The target is RNA polymerase subunit sigma-70 from Alphaproteobacteria, of the family that directs bacterial RNA polymerase to promoters. The site is mostly helical, with a short loop and a hydrophobic patch flanked by arginines.

Target sequence: MTGRIAKSPPAGRLYDELLVTLVQAGDRRAGERLAARWQPRLARTARRLLGDDEAALGVVQEAWLSILRGIGSLRDPSRFAPWAFGILRRRCADHIRKAQSARRHSGECTQEPIVAAMADEALAIREAFAALPADQRLAAQLFFVEGLTLAEIAEVQEVPVGTAKTRLFHARRKLKAALIGDDT

The binder is a nanobody, with this starting sequence: EVQLVESGGGLVQPGRSLTLSCAASGFTPGPLEEGWYRQAPGKQRELVALIVNWVTNYADSVKGRFTISRDNAKNSIYLQMNSLRPEDTALYYCAKRDLSRSTPNGVEYDYWGQGTQVTVSS

Computed backbone of the complex, before any changes:
């Protein structure tokens, strides 16, 4: 037994499965508890993808509507994590397409807002992720921050497991270089 | 038998406010989408606002002016309508949809009220 029992994946996943089952049965308080647990996860993933806190909150609200409308059709509650992140990915993609169309109409300002005055380590991590191509950024977010398996990441990204593995390999190399290698 | 009863409609001047209420009786438990729709004469019925648990969504024409809310204890939903315009004149319906039903398109509501008239005129 490792000295480090995962606090989140085994017990947290089982609790999420229970909550999903109760929501499917119409339990409103289970829905509130599921949201309290999942709102931070969805929000930080959306912020990672969009680089805009306000846009991220809007997209997460749209994702929740899709999640709640579709949760009755989720046959296996243990798949909630990749299923919910899949919904979020699609909502983020829709937002990006709409924002690109709006920028063409309004001009060529494509800079993403940056929140100033962050801790040095948090800023470095944000910048390292922002430098990744979008598909690699999501794979790294899901693996390192959200604790999804390669199979689950492949499900979220709608690609073969080998493709998800390759995305994660490149993301890990780039993150390592950005966060450790600058001074060596 | 489930019944939905709307109230709070009336004739008001532009710029004024109204609160619509929808009380449900005989309702069967289950995961629900609840909402307000409106139909102006000669037009198709359109979504105004919906709520699923804590998640709300609004038609673009009413964002920032209208607010949907739910009181779980009273089993009621409300529509607060501020800064009313003549274009808001319509028959307003309360609707509920049981999300446990398996439907591919997911647009059909199971329960509708009879509607309450809102008229915005000088």
């Amino acid at each position: 037994m490792t000295g480090r029992i995962a606090k989140s994946p085994p017990a947290g996943r089982l609790y999420d499965e229970l909550l999903v089952t109760l929501v499917q049965a119409g339990d409103r308080r289970a829905g509130e508890r599921l949201a309290a647990r999942w709102q931070p996860r969805l929000a930080r993933t959306a912020r990672r993808l969009l680089g805009d806190d306000e846009a991220a909150l809007g997209v997460v609200q749209e994702a929740w509507l899709s999640i709640l409308r579709g949760i009755g059709s989720l046959r296996d509650p243990s798949r909630f994590a990749p299923w919910a992140f899949g919904i979020l990915r699609r909502r983020c993609a829709d937002h990006i397409r709409k924002a690109q169309s709006a920028r063409r109409h309004s001009g060529e300002c494509t800079q993403e807002p940056i929140v100033a005055a962050m801790a040095d380590e948090a800023l470095a991590i944000r910048e390292a992720f922002a430098a990744l191509p979008a598909d690699q950024r999501l794979a790294a977010q899901l693996f390192f921050v959200e604790g999804l398996t390669l199979a689950e990441i492949a499900e979220v990204q709608e690609v073969p497991v080998g493709t998800a593995k390759t995305r994660l390999f490149h993301a890990r190399r780039k993150l390592k270089a950005a966060l450790i290698g600058d001074d060596t | 038998e489930v019944q939905l009863v709307e109230s709070g409609g009336g004739l008001v001047q532009p710029g004024r406010s109204l609160t619509l209420s929808c009380a449900a009786s005989g309702f069967t438990p289950g995961p629900l989408e609840e909402g307000w729709y409106r139909q102006a004469p000669g037009k198709q019925r359109e979504l105004v606002a919906l709520i699923v648990n804590w998640v709300t969504n609004y038609a673009d024409s009413v964002k920032g002016r209208f607010t949907i809310s739910r009181d779980n204890a009273k089993n009621s939903i409300y529509l607060q309508m501020n800064s009313l315009r003549p274009e808001d004149t319509a028959l307003y319906y309360c609707a509920k949809r049981d999300l446990s039903r398996s439907t591919p398109n997911g647009v059909e509501y199971d329960y509708w009220g009879q509607g309450t008239q809102v008229t915005v005129s000088s």

Numbering is sequential along each chain and follows no antibody scheme. Every structure here, like every gain, loss or tie, is estimated by computation rather than measured.

Initially, the binder's CDR2 loop lays Val52, Trp54 and Val55 across target Trp64, Leu65 and Leu68, while binder Glu33 forms a salt bridge with target Arg69. Each variant is built on and compared with the best design so far, called the reference.

## V55L

What does V55L, a longer side chain in CDR2, do? It is predicted to bind far better and becomes the reference. Leucine covers target Trp64, Leu65 and Leu68, as valine does, but its reach may reseat the loop. Binder Asn53 gains a hydrogen bond to the target's Asp27 backbone and contacts with Arg28 and Leu68, while binder Leu50, Thr56 and Asn57 loosen their hold.

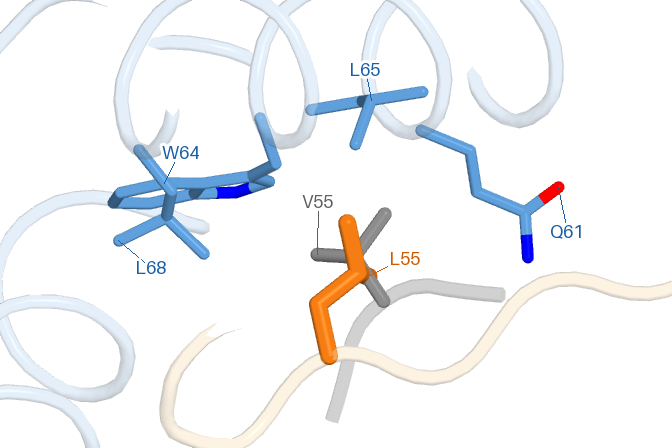
V55L, with the old side chain gray, the new one orange, and target Gln61, Trp64, Leu65 and Leu68 blue. The close-ups each come from a single predicted structure, whose polar contacts are dashed; the text counts only contacts that most of the models share.

## E33P and N57L

How does E33P in CDR1 fare with N57L in CDR2? The pair is computed to be strongly unfavorable, and the variant cannot be placed reliably. Proline cannot form Glu33's salt bridge to target Arg69, whereas Asn57 only grazes target Leu65. The missing charge is a plausible cause, though the changes are not separated.

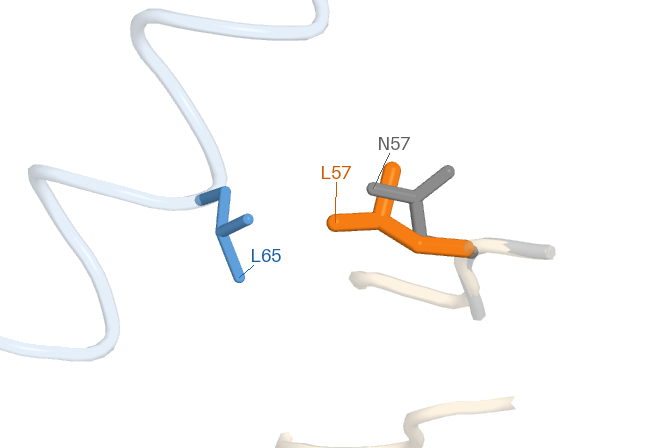
N57L near target Leu65, with the variant laid onto the reference pose.

## G30K and N53G

What if G30K in CDR1 accompanies N53G in CDR2? The result is a far poorer predicted binder. Position 30 skims target Ala25 and Gly26 either way, but Gly53 gives up the bond to target Asp27 and the contacts with Arg28 and Leu68. That loss may explain the result, although the lysine could contribute.

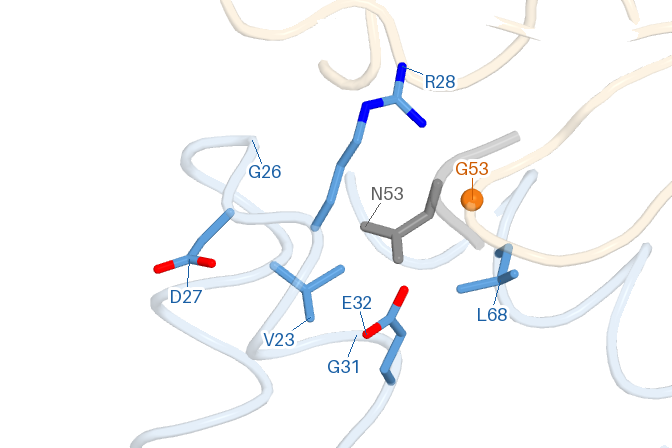
N53G beside target Asp27, Arg28 and Leu68.

## V52L

How does CDR2 respond to V52L? This change is predicted to destabilize the complex greatly. Position 52 still meets target Leu68, but binder Asn53 loses target Asp27 and Leu68, and binder Leu99 loses target Arg69. Leucine's shape may displace the surrounding interface.

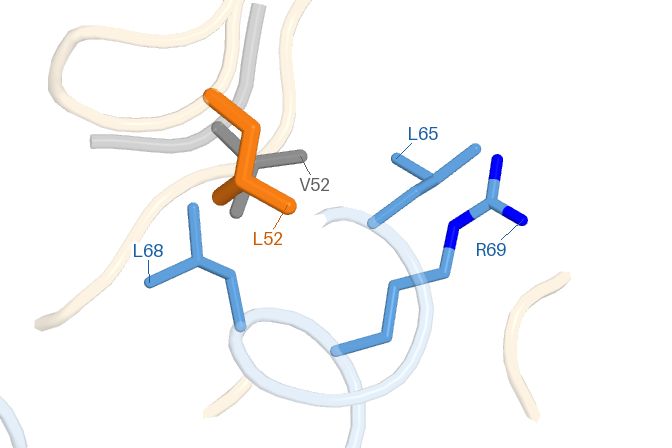
V52L with target Leu65, Leu68 and Arg69.

## L55I

What comes of L55I, an exchange of isomers in CDR2? By the model, the variant is much less likely to bind. Isoleucine touches the same target Trp64, Leu65 and Leu68, yet binder Asn53 and Trp54 lose their hydrogen bonds to the target backbone. Both isoleucine and valine branch next to the main chain, a shape that seems ill suited here.

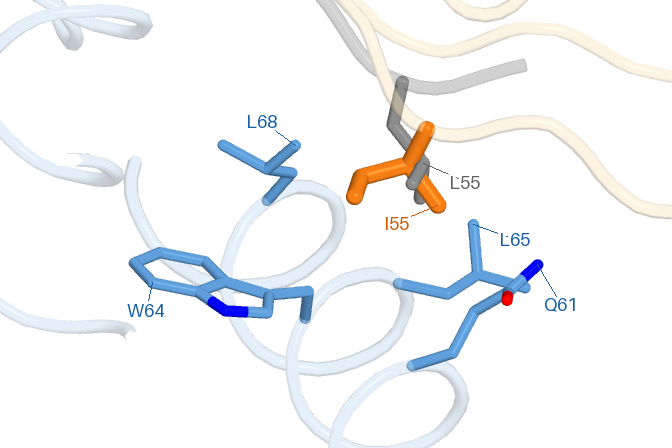
L55I against target Trp64, Leu65 and Leu68.

## P31L

What does P31L do in CDR1? It is computed to be favorable and joins the reference. Proline rests on target Gln24, whereas leucine brushes a wider area, from target Val23 through Gly26 to Leu68, Ile71 and Gly72. These light touches may add up, even though binder Asn53 stops packing against target Arg28.

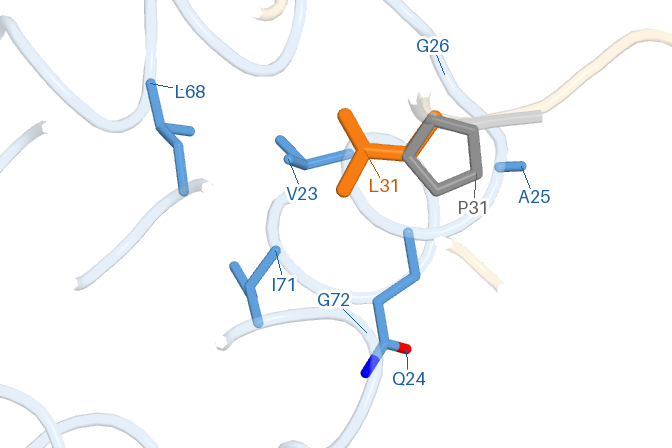
P31L among target Val23, Gln24, Leu68, Ile71 and Gly72.

## S102Q

Turning to CDR3, what is the effect of S102Q? Predicted binding is about the same, so the reference keeps serine. Serine has no consistent partner, and glutamine only grazes target Ser73 and Arg75, apparently too lightly to matter.

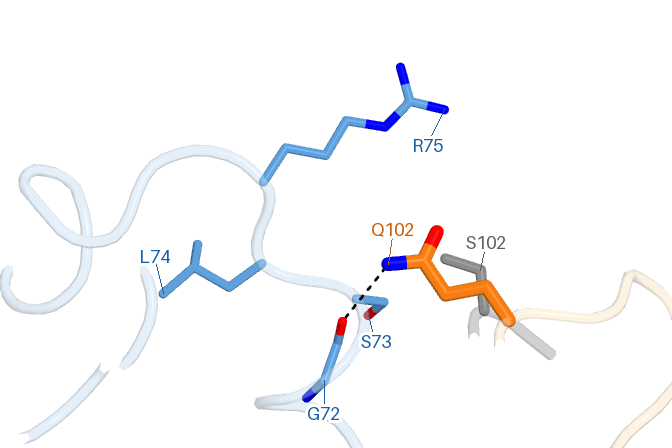
S102Q near target Ser73 and Arg75.

## L31V

And L31V, a shorter side chain in CDR1? It is predicted to bind far worse. Valine settles against target Val23 in place of leucine's broad, light contact, and binder Asn53 and Trp54 lose their hydrogen bonds to the target backbone. Leucine's reach may help keep CDR2 seated.

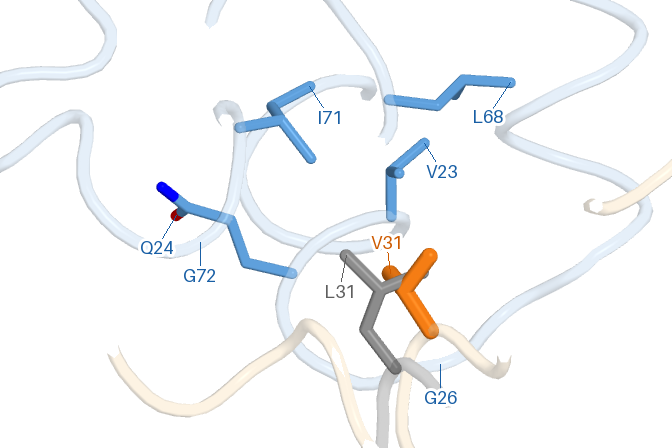
L31V among target Val23, Gln24, Leu68 and Ile71.

## R97A and S102G

What happens when R97A and S102G trim CDR3 together? They are predicted to stabilize the complex, and both enter the reference. Alanine removes a positive charge near target Arg69, and the Gly102 backbone bonds to target Ser73, where serine had no lasting contact. Binder Thr103 and Pro104 add backbone hydrogen bonds to target Arg69 and Ser66, respectively. Reduced repulsion, a more pliable loop, or both could be responsible.

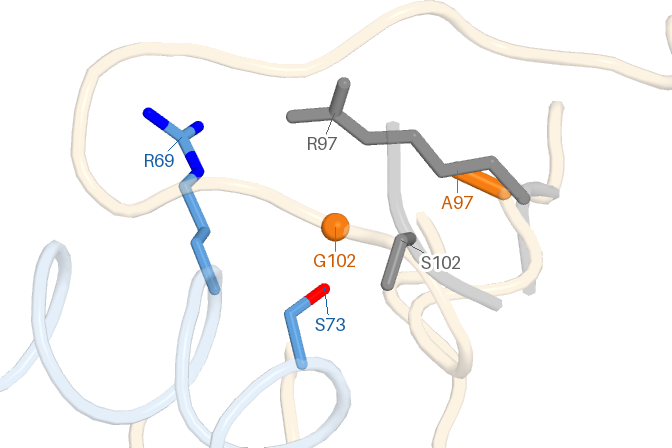
R97A and S102G near target Arg69 and Ser73, with the old binder laid onto the new pose.

## V52I and W54F

How do V52I and W54F act together in CDR2? They are computed to be roughly neutral, and neither is kept. Isoleucine retains valine's contact with target Leu68. Phenylalanine covers the same surface as tryptophan without its hydrogen bond to target Gly31, so preserved packing may account for the tie.

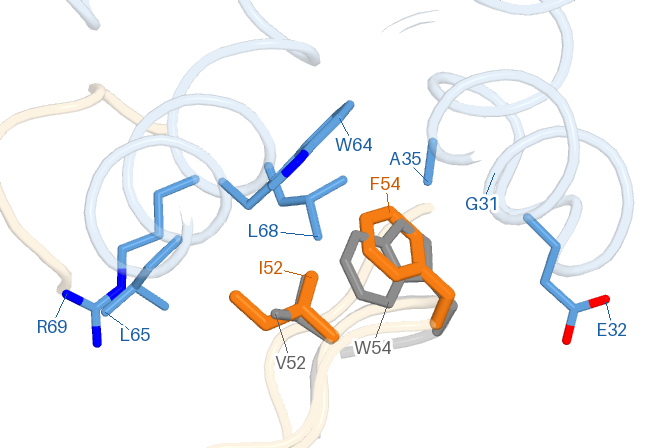
V52I and W54F with target Gly31, Ala35, Trp64 and Leu68.

## I51L

What about I51L, also in CDR2? The variant is about as likely to bind, by the model, and the reference stands. Isoleucine scarcely reaches target Arg28 and leucine has no steady partner, so little seems at stake.

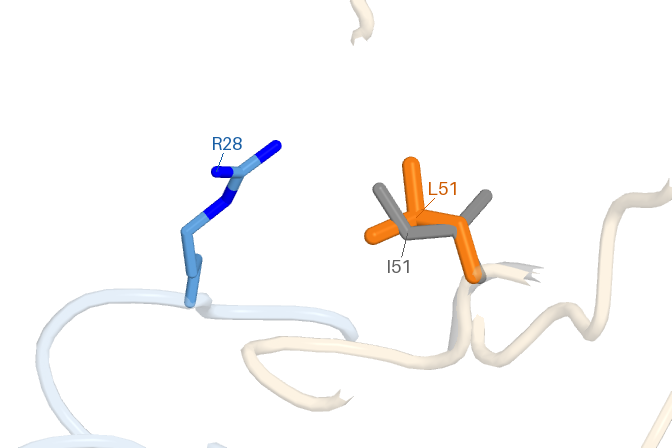
I51L near target Arg28.

## V52T

What follows when V52T puts a hydroxyl into CDR2? The variant is a much poorer predicted binder. Threonine still touches target Leu68, but binder Asn53 and Trp54 lose their bonds to the backbone of target Asp27 and Gly31. Since threonine resembles valine in shape, polarity is the likely problem beside this hydrophobic patch.

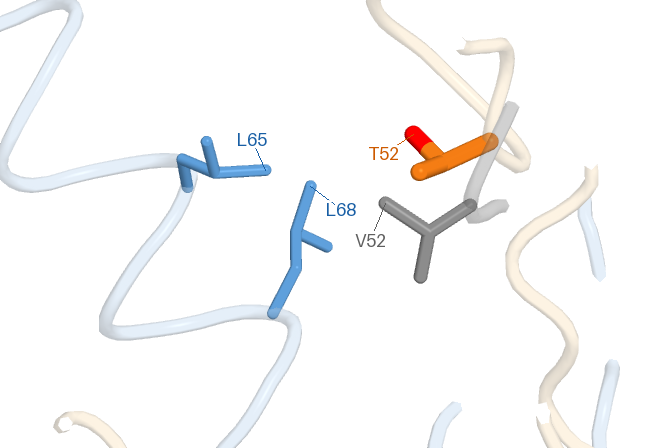
V52T beside target Leu65 and Leu68.

## N53Q

How does N53Q, a longer amide in CDR2, compare? It is predicted to bind about equally well, and asparagine stays. Glutamine reproduces the hydrogen bonds to target Asp27 and Arg28 and the contact with Leu68, suggesting that either amide fits.

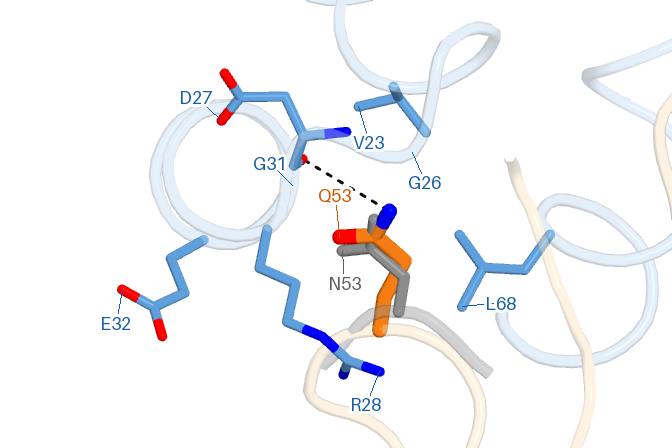
N53Q with target Asp27, Arg28 and Leu68.

## L50P

What does L50P do at the start of CDR2? It is computed to be unfavorable. Leucine lightly touches target Leu65 and Arg69, and proline only the latter. So small a difference hardly explains the result, though proline may strain the binder's backbone.

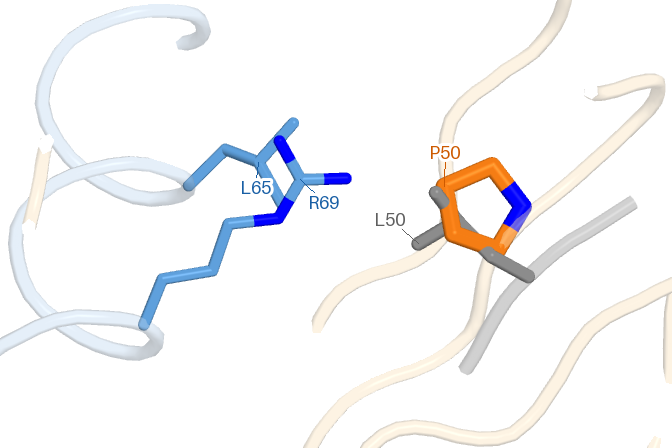
L50P near target Leu65 and Arg69.

## N53R

What if N53R brings a charge into CDR2? By the model, this variant is less likely to bind. Arginine bonds to the backbone of target Leu68 instead of to Asp27 and Arg28, and binder Trp54 loses target Gly31's hydrogen bond and its contact with Ala35 and Trp64. The long side chain appears to shift its aromatic neighbor.

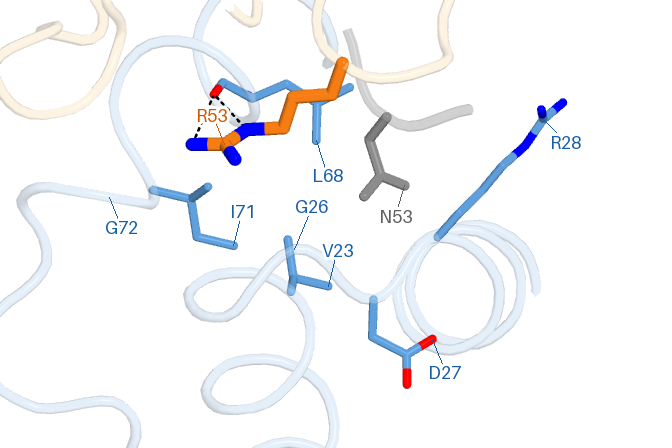
N53R among target Asp27, Arg28 and Leu68.

## W54F

How does W54F fare alone? The complex is predicted to be about as stable, and the reference retains tryptophan. Both rings lie against target Gly31, Glu32, Ala35, Trp64 and Leu68. Only tryptophan bonds to the Gly31 backbone, so that bond itself appears dispensable.

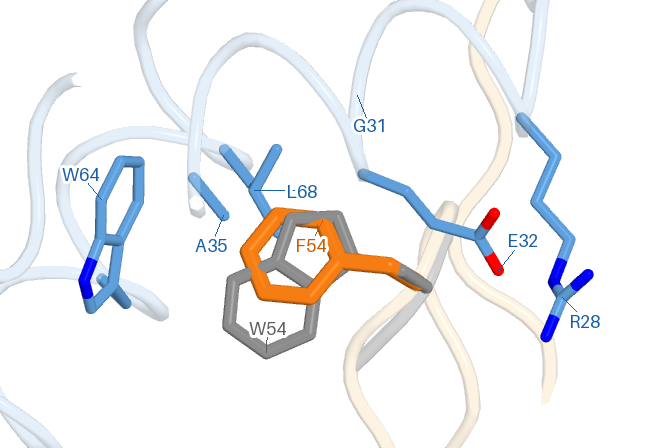
W54F against target Gly31, Glu32, Ala35, Trp64 and Leu68.

## W54H

And W54H, another ring at this CDR2 position? It is predicted to bind far worse. No trustworthy pose emerges, so the new contacts are unknown. Histidine is probably too small and polar to replace tryptophan against target Ala35, Trp64 and Leu68.

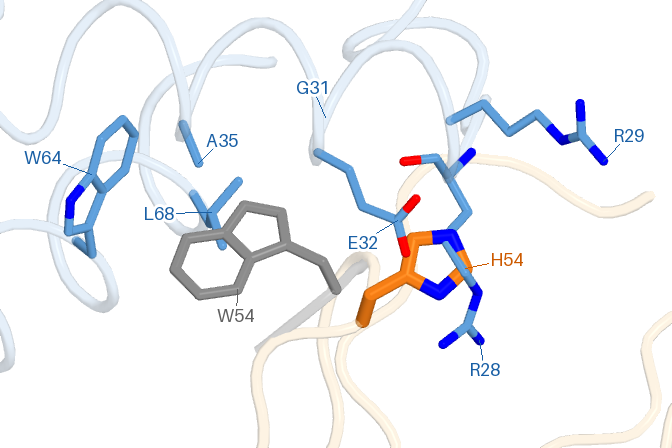
W54H near target Ala35, Trp64 and Leu68, with the variant laid onto the reference pose.

## V52Y and W54E

What results from combining V52Y and W54E in CDR2? The pair is predicted to destabilize the complex severely, leaving no dependable pose. Tyrosine may crowd valine's place on target Leu68, and glutamate would put a charge where tryptophan meets hydrophobic residues and target Glu32. Either or both could be the cause.

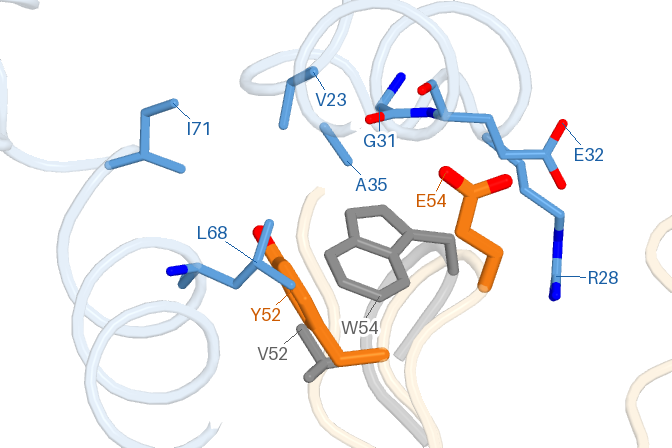
V52Y and W54E near target Glu32, Ala35 and Leu68, with the variant laid onto the reference pose.

## What the predictions favor

The best design carries V55L, P31L, R97A and S102G. It is predicted to bind far better than the start, with a confidently modelled interface.

Its sequence is: EVQLVESGGGLVQPGRSLTLSCAASGFTPGLLEEGWYRQAPGKQRELVALIVNWLTNYADSVKGRFTISRDNAKNSIYLQMNSLRPEDTALYYCAKADLSRGTPNGVEYDYWGQGTQVTVSS

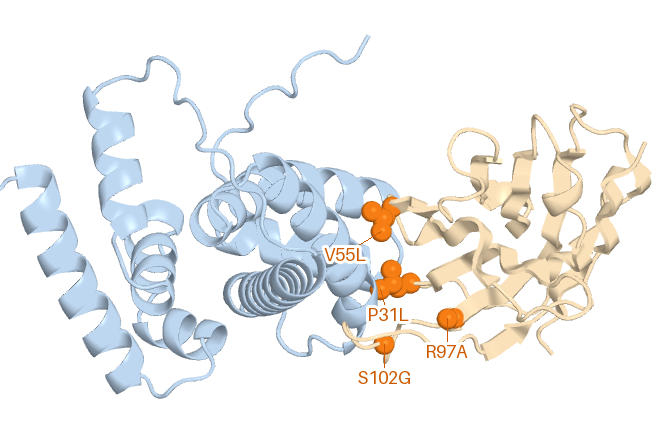
The final complex, with the target pale blue, the binder pale orange and side chains that differ from the start as orange spheres.

The predictions favor a hydrophobic CDR2 over target Trp64, Leu65 and Leu68. Binder position 52 suits valine and apparently tolerates isoleucine, 54 takes tryptophan or phenylalanine, and 55 prefers leucine. An amide at 53, asparagine or glutamine, ties this loop to the target's Asp27 backbone.

Around that core, they favor the binder's leucine at 31 and a retained Glu33 opposite target Arg69. In CDR3, Ala97 and Gly102 are favored as a pair, with the loop's backbone bonding to target Ser66, Arg69 and Ser73.

The computed results argue against leucine or threonine at binder position 52, arginine and possibly glycine at 53, histidine at 54, valine or isoleucine at 55, valine at 31 and proline at 50. Similar chemistry is not enough here, because a side chain can keep its own contacts while its neighbors lose theirs.